Shaping a nanobody against DNA polymerase III subunit gamma/tau

Let us begin with an arginine. It projects from a helix of our target, DNA polymerase III subunit gamma/tau from Prolixibacteraceae, offering a charged tip for polar partners and a long stem for nonpolar ones. Every structure and outcome we discuss is a computer model's judgment, and none comes from an experiment.

Here is the target, possibly a single domain: MGAIKDFTPEALKMKWEEFVERLNDRPNLQSTLSHLPKLGDDYHLILDIDNSVQDDLINTIKPELVSWLRRELENSKIQLATNITEVEKEKIIYSDSEKYMEMLKKNPELEKLKQVFKLDFE

And here is the starting nanobody: QVQLAESGGGLVQPGGSLRLSCSASGGAFFIYDMGWYRQAPGKQRELVASIKATRDGKTNYADSVKGRFTISRDNVEKRVYLEMNNLKPEDTAVYYCNADLFGREYWGQGTQVTVSS

Predicted starting complex, target first:
Amino acid sequence: MGAIKDFTPEALKMKWEEFVERLNDRPNLQSTLSHLPKLGDDYHLILDIDNSVQDDLINTIKPELVSWLRRELENSKIQLATNITEVEKEKIIYSDSEKYMEMLKKNPELEKLKQVFKLDFE
Amino acid sequence: QVQLAESGGGLVQPGGSLRLSCSASGGAFFIYDMGWYRQAPGKQRELVASIKATRDGKTNYADSVKGRFTISRDNVEKRVYLEMNNLKPEDTAVYYCNADLFGREYWGQGTQVTVSS
Repeated sequence: MGAIKDFTPEALKMKWEEFVERLNDRPNLQSTLSHLPKLGDDYHLILDIDNSVQDDLINTIKPELVSWLRRELENSKIQLATNITEVEKEKIIYSDSEKYMEMLKKNPELEKLKQVFKLDFE
Repeated sequence: QVQLAESGGGLVQPGGSLRLSCSASGGAFFIYDMGWYRQAPGKQRELVASIKATRDGKTNYADSVKGRFTISRDNVEKRVYLEMNNLKPEDTAVYYCNADLFGREYWGQGTQVTVSS
């Protein structure tokens, strides 16, 4: 059972970056950990990530990372969770009708072609 | 977090060879510096060989084993090895596998190596 000391954002940054420096020959994992987590309630750290592949990478070293932070920041309550933030932005699921309407928004010249053909038939 | 298990010890004649193996589980093996230590009865545990976590795998050896022992690691199989050649009675000891990350060390339970006629 370890200490529970408050720490500054600067101390968290320093210790996080020291750990990540060890990963310099593991570029995918280092890139996944390239930004600092947010500090939530009760020393819960939340790292925003892009997808489940990155989450899998973090899980390979998460026990070591959390143990490092707890020891160096003298706070046994530190935990790390991930938040996948890009799923909805990359998810585009349309029916055929919705795809057509999306195309019309991007290319209004399709509507002009319809009007040209109709004008000649009066 | 990481758990270590040694194997390959035994009784061997002077001049003989043994290969020790250490398997790792429960952690991210690739991030740990690995090593072999030994302890003879009545003596302090001493470093035998170490190998860094980096891809170049820099090694270090005790003077007493240099040229006779070779440490290597396999990050895919999560194993570290100690190839011991030209064994001498002075090499008789319990050999321990060690994993080190920022000064946090993990140890196996050890494997006995006995070099005797």

Numbering runs sequentially along each chain, with no antibody scheme. Our arginine is the target's Arg22, approached by the nanobody's CDR1 and CDR3 loops, while CDR2 meets the target's Asp25. Each round starts from the current lead, initially this nanobody. Substituted residues always belong to the nanobody, and the partners they touch belong to the target.

1. We start in CDR1 with Phe30→Tyr and Ile31→Val. Phe30 rests against Arg26, Leu29 and Ile61, while Ile31 touches Phe19, Arg22 and Leu23 and hydrogen-bonds to Arg22 through its backbone. The pair underperforms in silico. Tyr30 trades Ile61 for a hydrogen bond to Thr60, and Val31 touches only Ile61, so the new bond probably cannot repay the lost contacts.

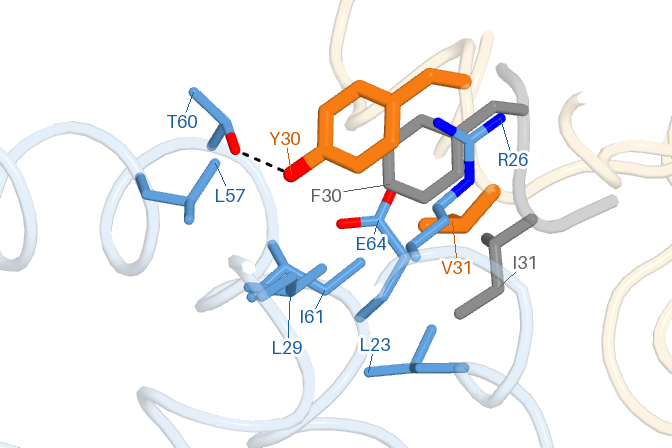
Phe30→Tyr and Ile31→Val near target Arg26, Thr60 and Ile61, with old side chains gray, new ones orange and target residues blue. Each close-up shows one of several predicted models, with close polar atoms joined by dashes; the text counts only contacts that most of the models share.

2. Phe102→Arg replaces a CDR3 ring that lies against Phe19, Arg22 and Trp68. This is expected to hurt badly, and the nanobody can no longer be placed reliably. A positive charge likely suits neither the aromatic patch nor neighboring Arg22.

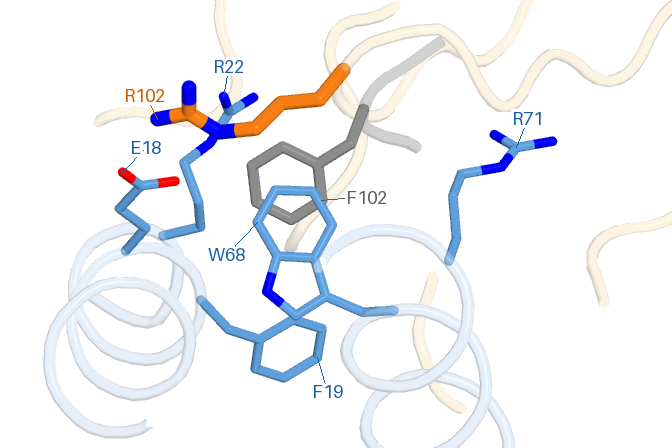
Phe102→Arg near target Phe19, Arg22 and Trp68.

3. Now take Asp33→Gly, Ala53→Trp, Phe102→Met and Arg104→Phe. Asp33 forms a salt bridge with Arg22, Ala53 in CDR2 grazes Arg22 and Arg26, Phe102 covers the aromatic patch, and Arg104 leans on Arg71. The combination outperforms in silico and becomes the current lead. Trp53 lies against Arg22 and hydrogen-bonds to its backbone, Met102 preserves the old ring's contacts, and Phe104 spreads across Ser67, Trp68 and Arg71. The salt bridge goes, and the nanobody's Ile31 shifts its packing to Glu64. Broader nonpolar contact may explain the gain, though this round isolates no single substitution.

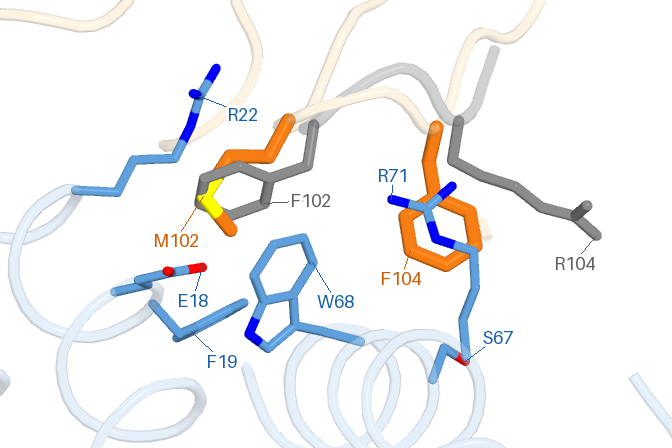
Phe102→Met and Arg104→Phe near target Phe19, Trp68 and Arg71.

4. Tyr32→Trp and Arg55→Pro alter residues that touch and hydrogen-bond to Glu64 and Asp25, respectively. The variant falls far short in silico, with no dependable binding arrangement. Tryptophan lacks tyrosine's hydroxyl and proline constrains the backbone, so either could be responsible.

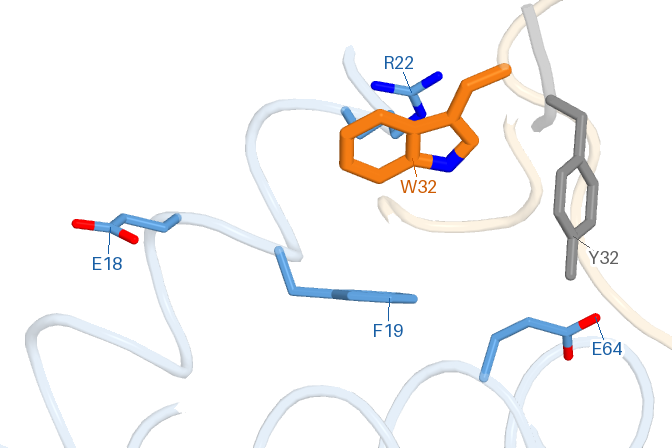
Tyr32→Trp near target Arg22 and Glu64.

5. Next come Gly27→Ala and Glu105→Gln. Gly27 in CDR1 just brushes Glu64, and Glu105 in CDR3 has no lasting partner. The pair is expected to help, and we carry both forward. Ala27 now touches Thr60, Gln105 stays unengaged, and the nanobody's Ala28 exchanges its backbone hydrogen bond to Glu64 for packing. The added methyl may matter, but so might removing a negative charge.

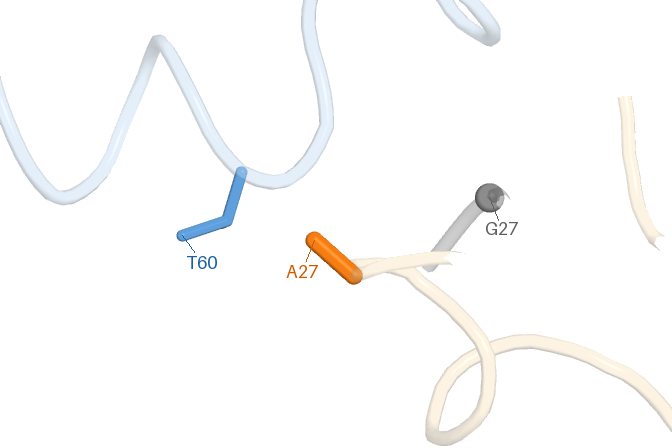
Gly27→Ala near target Thr60.

6. This round combines Ala27→His, Phe30→Asn, Met102→Phe and Gly103→Leu. Ala27 touches Thr60, Phe30 the Leu29 and Ile61 patch, and Met102 the aromatic patch and Glu18, while Gly103 skims Arg71. The design underperforms severely in silico, and its placement is uncertain. Phenylalanine was accommodated at 102 earlier, so suspicion falls more on the other substitutions.

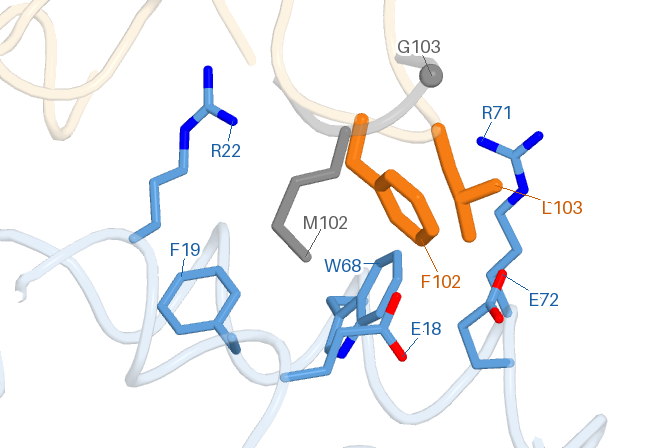
Met102→Phe and Gly103→Leu near target Phe19, Trp68 and Arg71.

7. Consider Ile31→Gln with Arg55→Gln. Ile31 contacts Ile61 and Glu64 and bonds through its backbone to Arg22; Arg55 holds Asp25 but sits near the like-charged Arg26. Together they are expected to hurt greatly. No trustworthy complex emerges, perhaps because losing nonpolar contact or attraction to Asp25 outweighs any relief from repulsion.

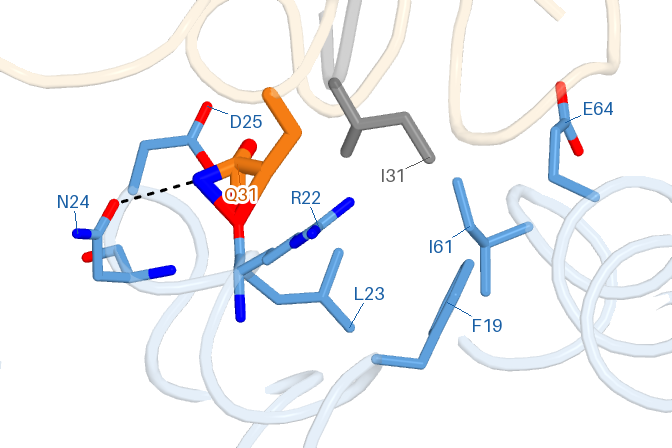
Ile31→Gln near target Arg22, Ile61 and Glu64.

8. We try Phe30→Pro, Gly33→Tyr, Asp100→Gly and Leu101→Asn. Phe30 covers its nonpolar patch, Gly33 grazes Arg22, Asp100 bonds to Arg22 through its backbone, and Leu101 contacts Arg22 and Glu64. In silico, the result is much poorer. Without a reliable structure, we can only suspect lost packing and altered loop shapes.

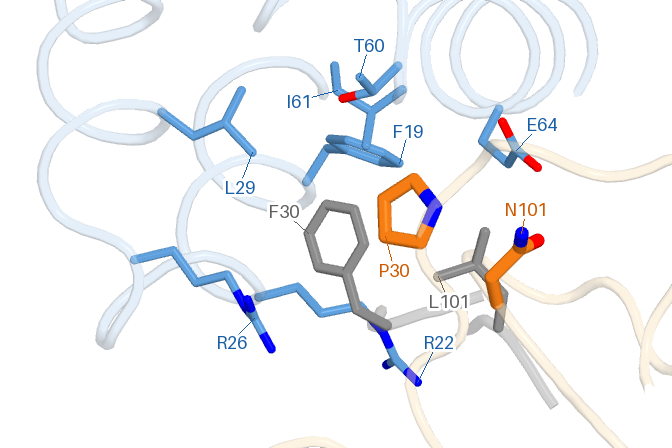
Phe30→Pro and Leu101→Asn near target Arg22, Leu29, Ile61 and Glu64.

9. Met102→Gln changes only the side chain lying against Glu18, Phe19, Arg22 and Trp68. It underperforms by a wide margin in silico, leaving the complex unresolved. Glutamine is about methionine's size, which suggests that this patch needs nonpolar character.

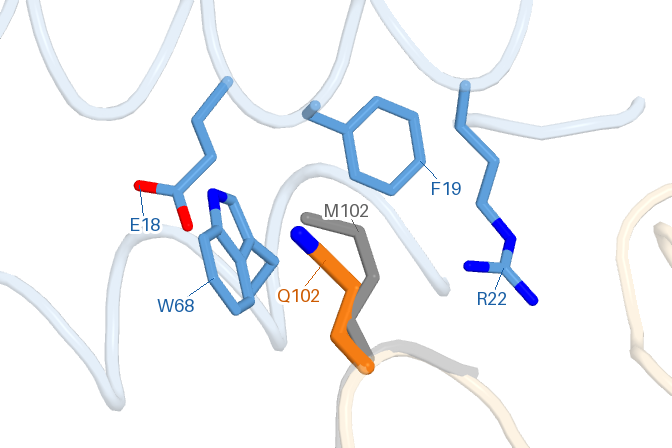
Met102→Gln near target Phe19, Arg22 and Trp68.

10. What about Tyr32→Lys, where the tyrosine lies along Glu64 and hydrogen-bonds to it? This is expected to hurt substantially, and the model finds no convincing fit. Lysine could in principle pair with glutamate, but apparently cannot replace a rigid ring with a polar tip.

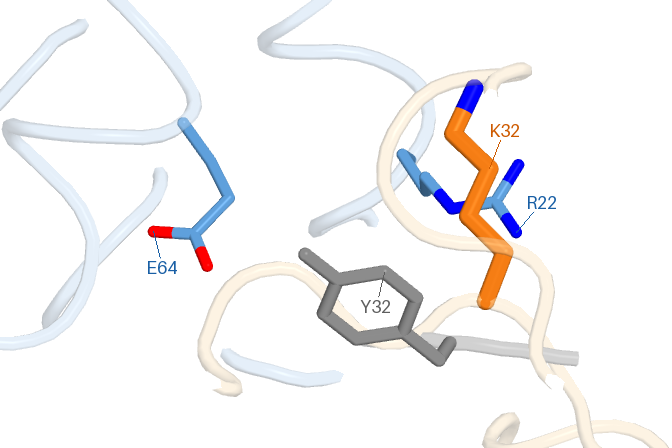
Tyr32→Lys near target Arg22 and Glu64.

11. Ala27→Ser adds a hydroxyl to the side chain touching Thr60. It outperforms the current lead in silico and takes its place. Ser27 keeps that contact and adds a hydrogen bond to the Thr60 backbone, probably securing this edge of the interface with little extra bulk.

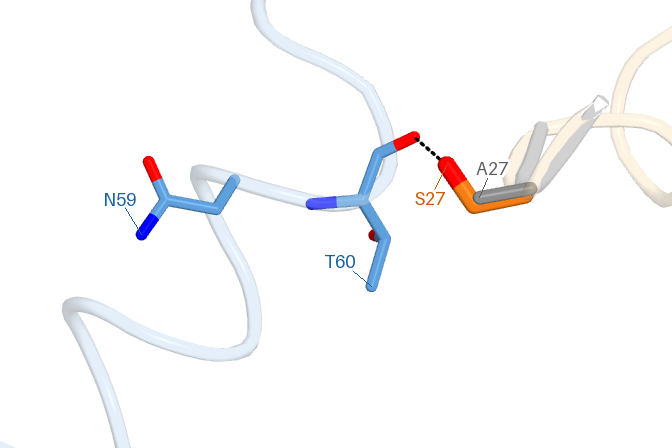
Ala27→Ser near target Asn59 and Thr60.

12. Gly33→Asp restores the original residue where glycine scarcely reaches Arg22. The reversal is expected to hurt considerably. Yet the salt bridge returns, and the nanobody's Gly103 gains a backbone hydrogen bond to Arg71, so the contacts do not explain the result. Perhaps, with Trp53 also at Arg22, glycine supplies needed room or flexibility.

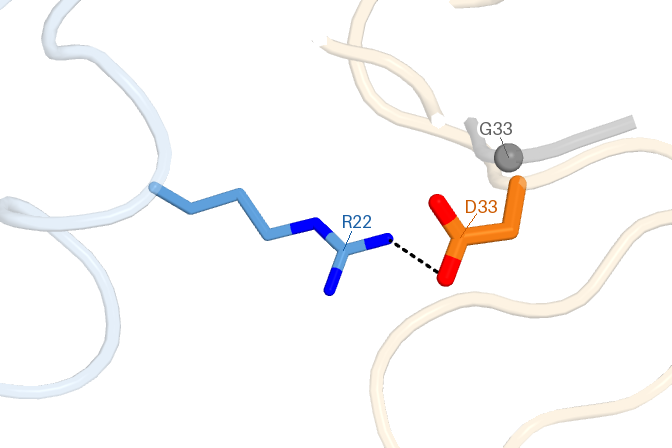
Gly33→Asp near target Arg22.

13. Here we make Ala28→Ser, Tyr32→Phe, Gly103→Asp and Phe104→Pro. Ala28 touches Ile61 and Glu64, Tyr32 bonds to Glu64, Gly103 brushes Arg71, and Phe104 covers Ser67, Trp68 and Arg71. The set underperforms heavily in silico. The nanobody sits differently, with Phe32 against Glu64, Ser67, Trp68 and Arg71 and the other new residues disengaged. Losing the hydroxyl at 32 or the ring at 104 may undo the earlier arrangement.

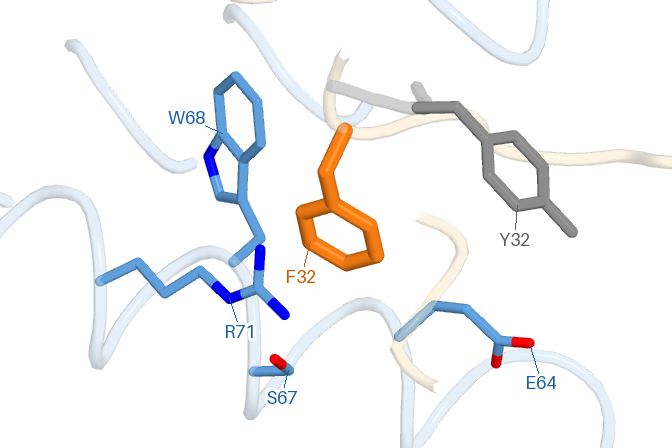
Tyr32→Phe near target Glu64, Ser67, Trp68 and Arg71.

14. Phe30→Leu, Ile31→Trp, Tyr32→Leu and Gly33→Val rewrite a CDR1 stretch that contacts Arg22, Arg26, Leu29, Ile61 and Glu64. We see a steep drop in silico and no credible placement. All the replacements are hydrophobic, so shape and hydrogen bonding presumably matter too.

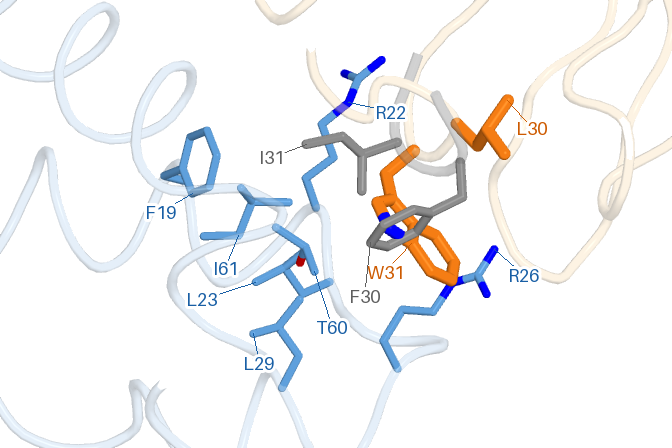
Phe30→Leu and Ile31→Trp near target Arg22, Leu29 and Ile61.

15. We turn to Ser27→Gly, Ala28→Gly, Leu101→Arg and Phe104→Leu. The CDR1 pair touches Thr60, Ile61 and Glu64, Leu101 spans Arg22 and Glu64, and Phe104 lies by Trp68. These substitutions are expected to hurt sharply. The geometry becomes uncertain, possibly through a looser CDR1, a positive charge beside Arg22 or the missing ring.

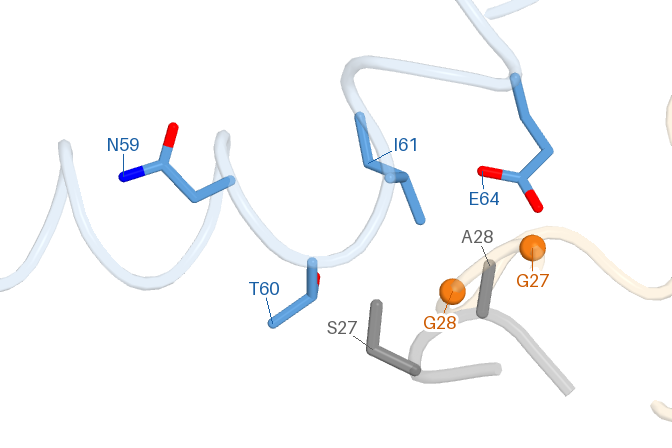
Ser27→Gly and Ala28→Gly near target Thr60, Ile61 and Glu64.

16. Gly33→Tyr, now alone, puts a ring where glycine only skims Arg22. It strongly underperforms in silico. The nanobody shifts, and Tyr33 finds no steady partner. As with aspartate, the likely lesson is that this arrangement tolerates a side chain here poorly.

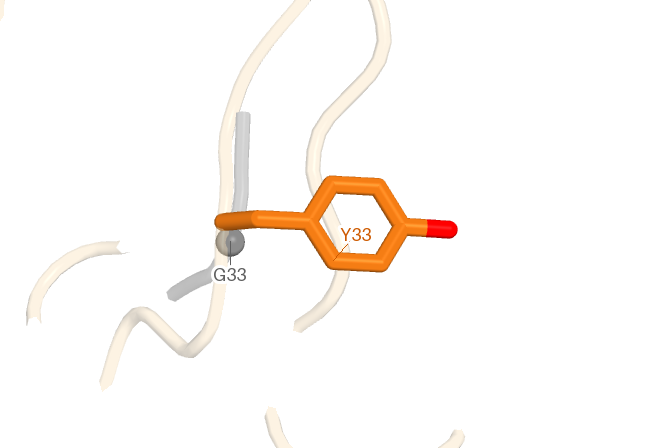
Gly33→Tyr, with no target residue near enough to draw.

17. Now consider Phe30→Tyr, Ile31→Asn, Trp53→Tyr and Thr54→Lys. Phe30 and Ile31 share Ile61, Ile31 and Trp53 hydrogen-bond to Arg22, and Thr54 lightly touches Asp25. The combination is expected to hurt a great deal, and no clear binding mode survives. Disturbed packing around Ile61 and Arg22 is a plausible cause.

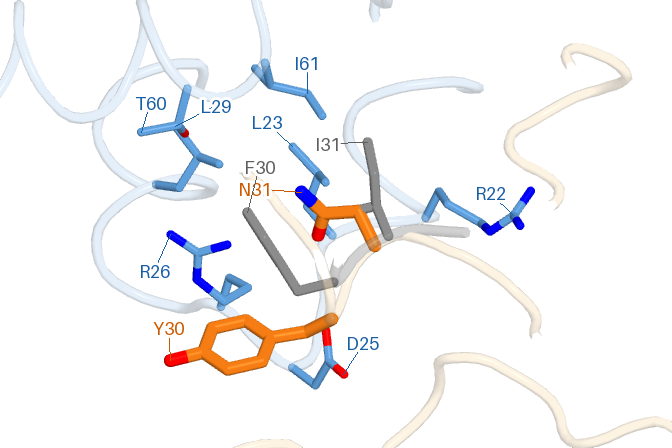
Phe30→Tyr and Ile31→Asn near target Arg22, Arg26 and Ile61.

The best design is therefore the lead from round 11, which far outperforms the start in silico and has a confidently predicted interface. It carries Gly27→Ser, Asp33→Gly, Ala53→Trp, Phe102→Met, Arg104→Phe and Glu105→Gln.

Here is its sequence: QVQLAESGGGLVQPGGSLRLSCSASGSAFFIYGMGWYRQAPGKQRELVASIKWTRDGKTNYADSVKGRFTISRDNVEKRVYLEMNNLKPEDTAVYYCNADLMGFQYWGQGTQVTVSS

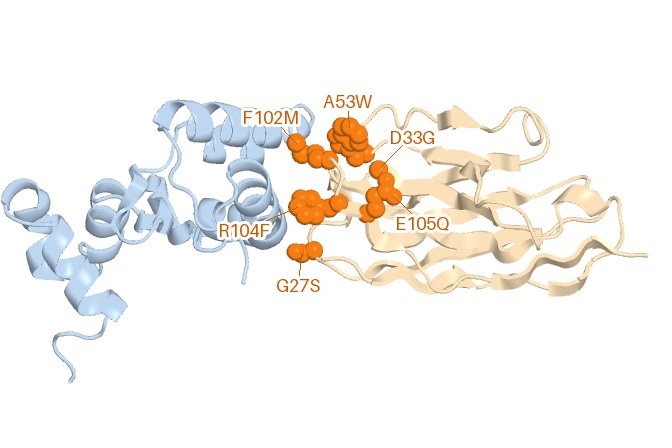
The whole final complex, with the target pale blue, the nanobody pale orange and side chains that differ from the start as orange spheres.

So what does this target want? The predictions favor surrounding its Arg22 with packing from the nanobody's Trp53, Leu101 and Met102, plus backbone hydrogen bonds from Ile31 and Asp100. They favor nonpolar side chains at 102 and 104 around the target's Trp68, and at 30 and 31 around its Ile61. The preferred polar links join the nanobody's Ser27 to Thr60, Tyr32 to Glu64 and Arg55 to Asp25.

Single substitutions give the clearest support to serine at 27, tyrosine at 32, glycine at 33 and a nonpolar residue at 102; the other preferences rest on grouped changes. The predictions argue against polar or charged side chains at 102, lysine at 32 and extensive rewriting of CDR1. They also discourage filling position 33, even when a salt bridge is on offer.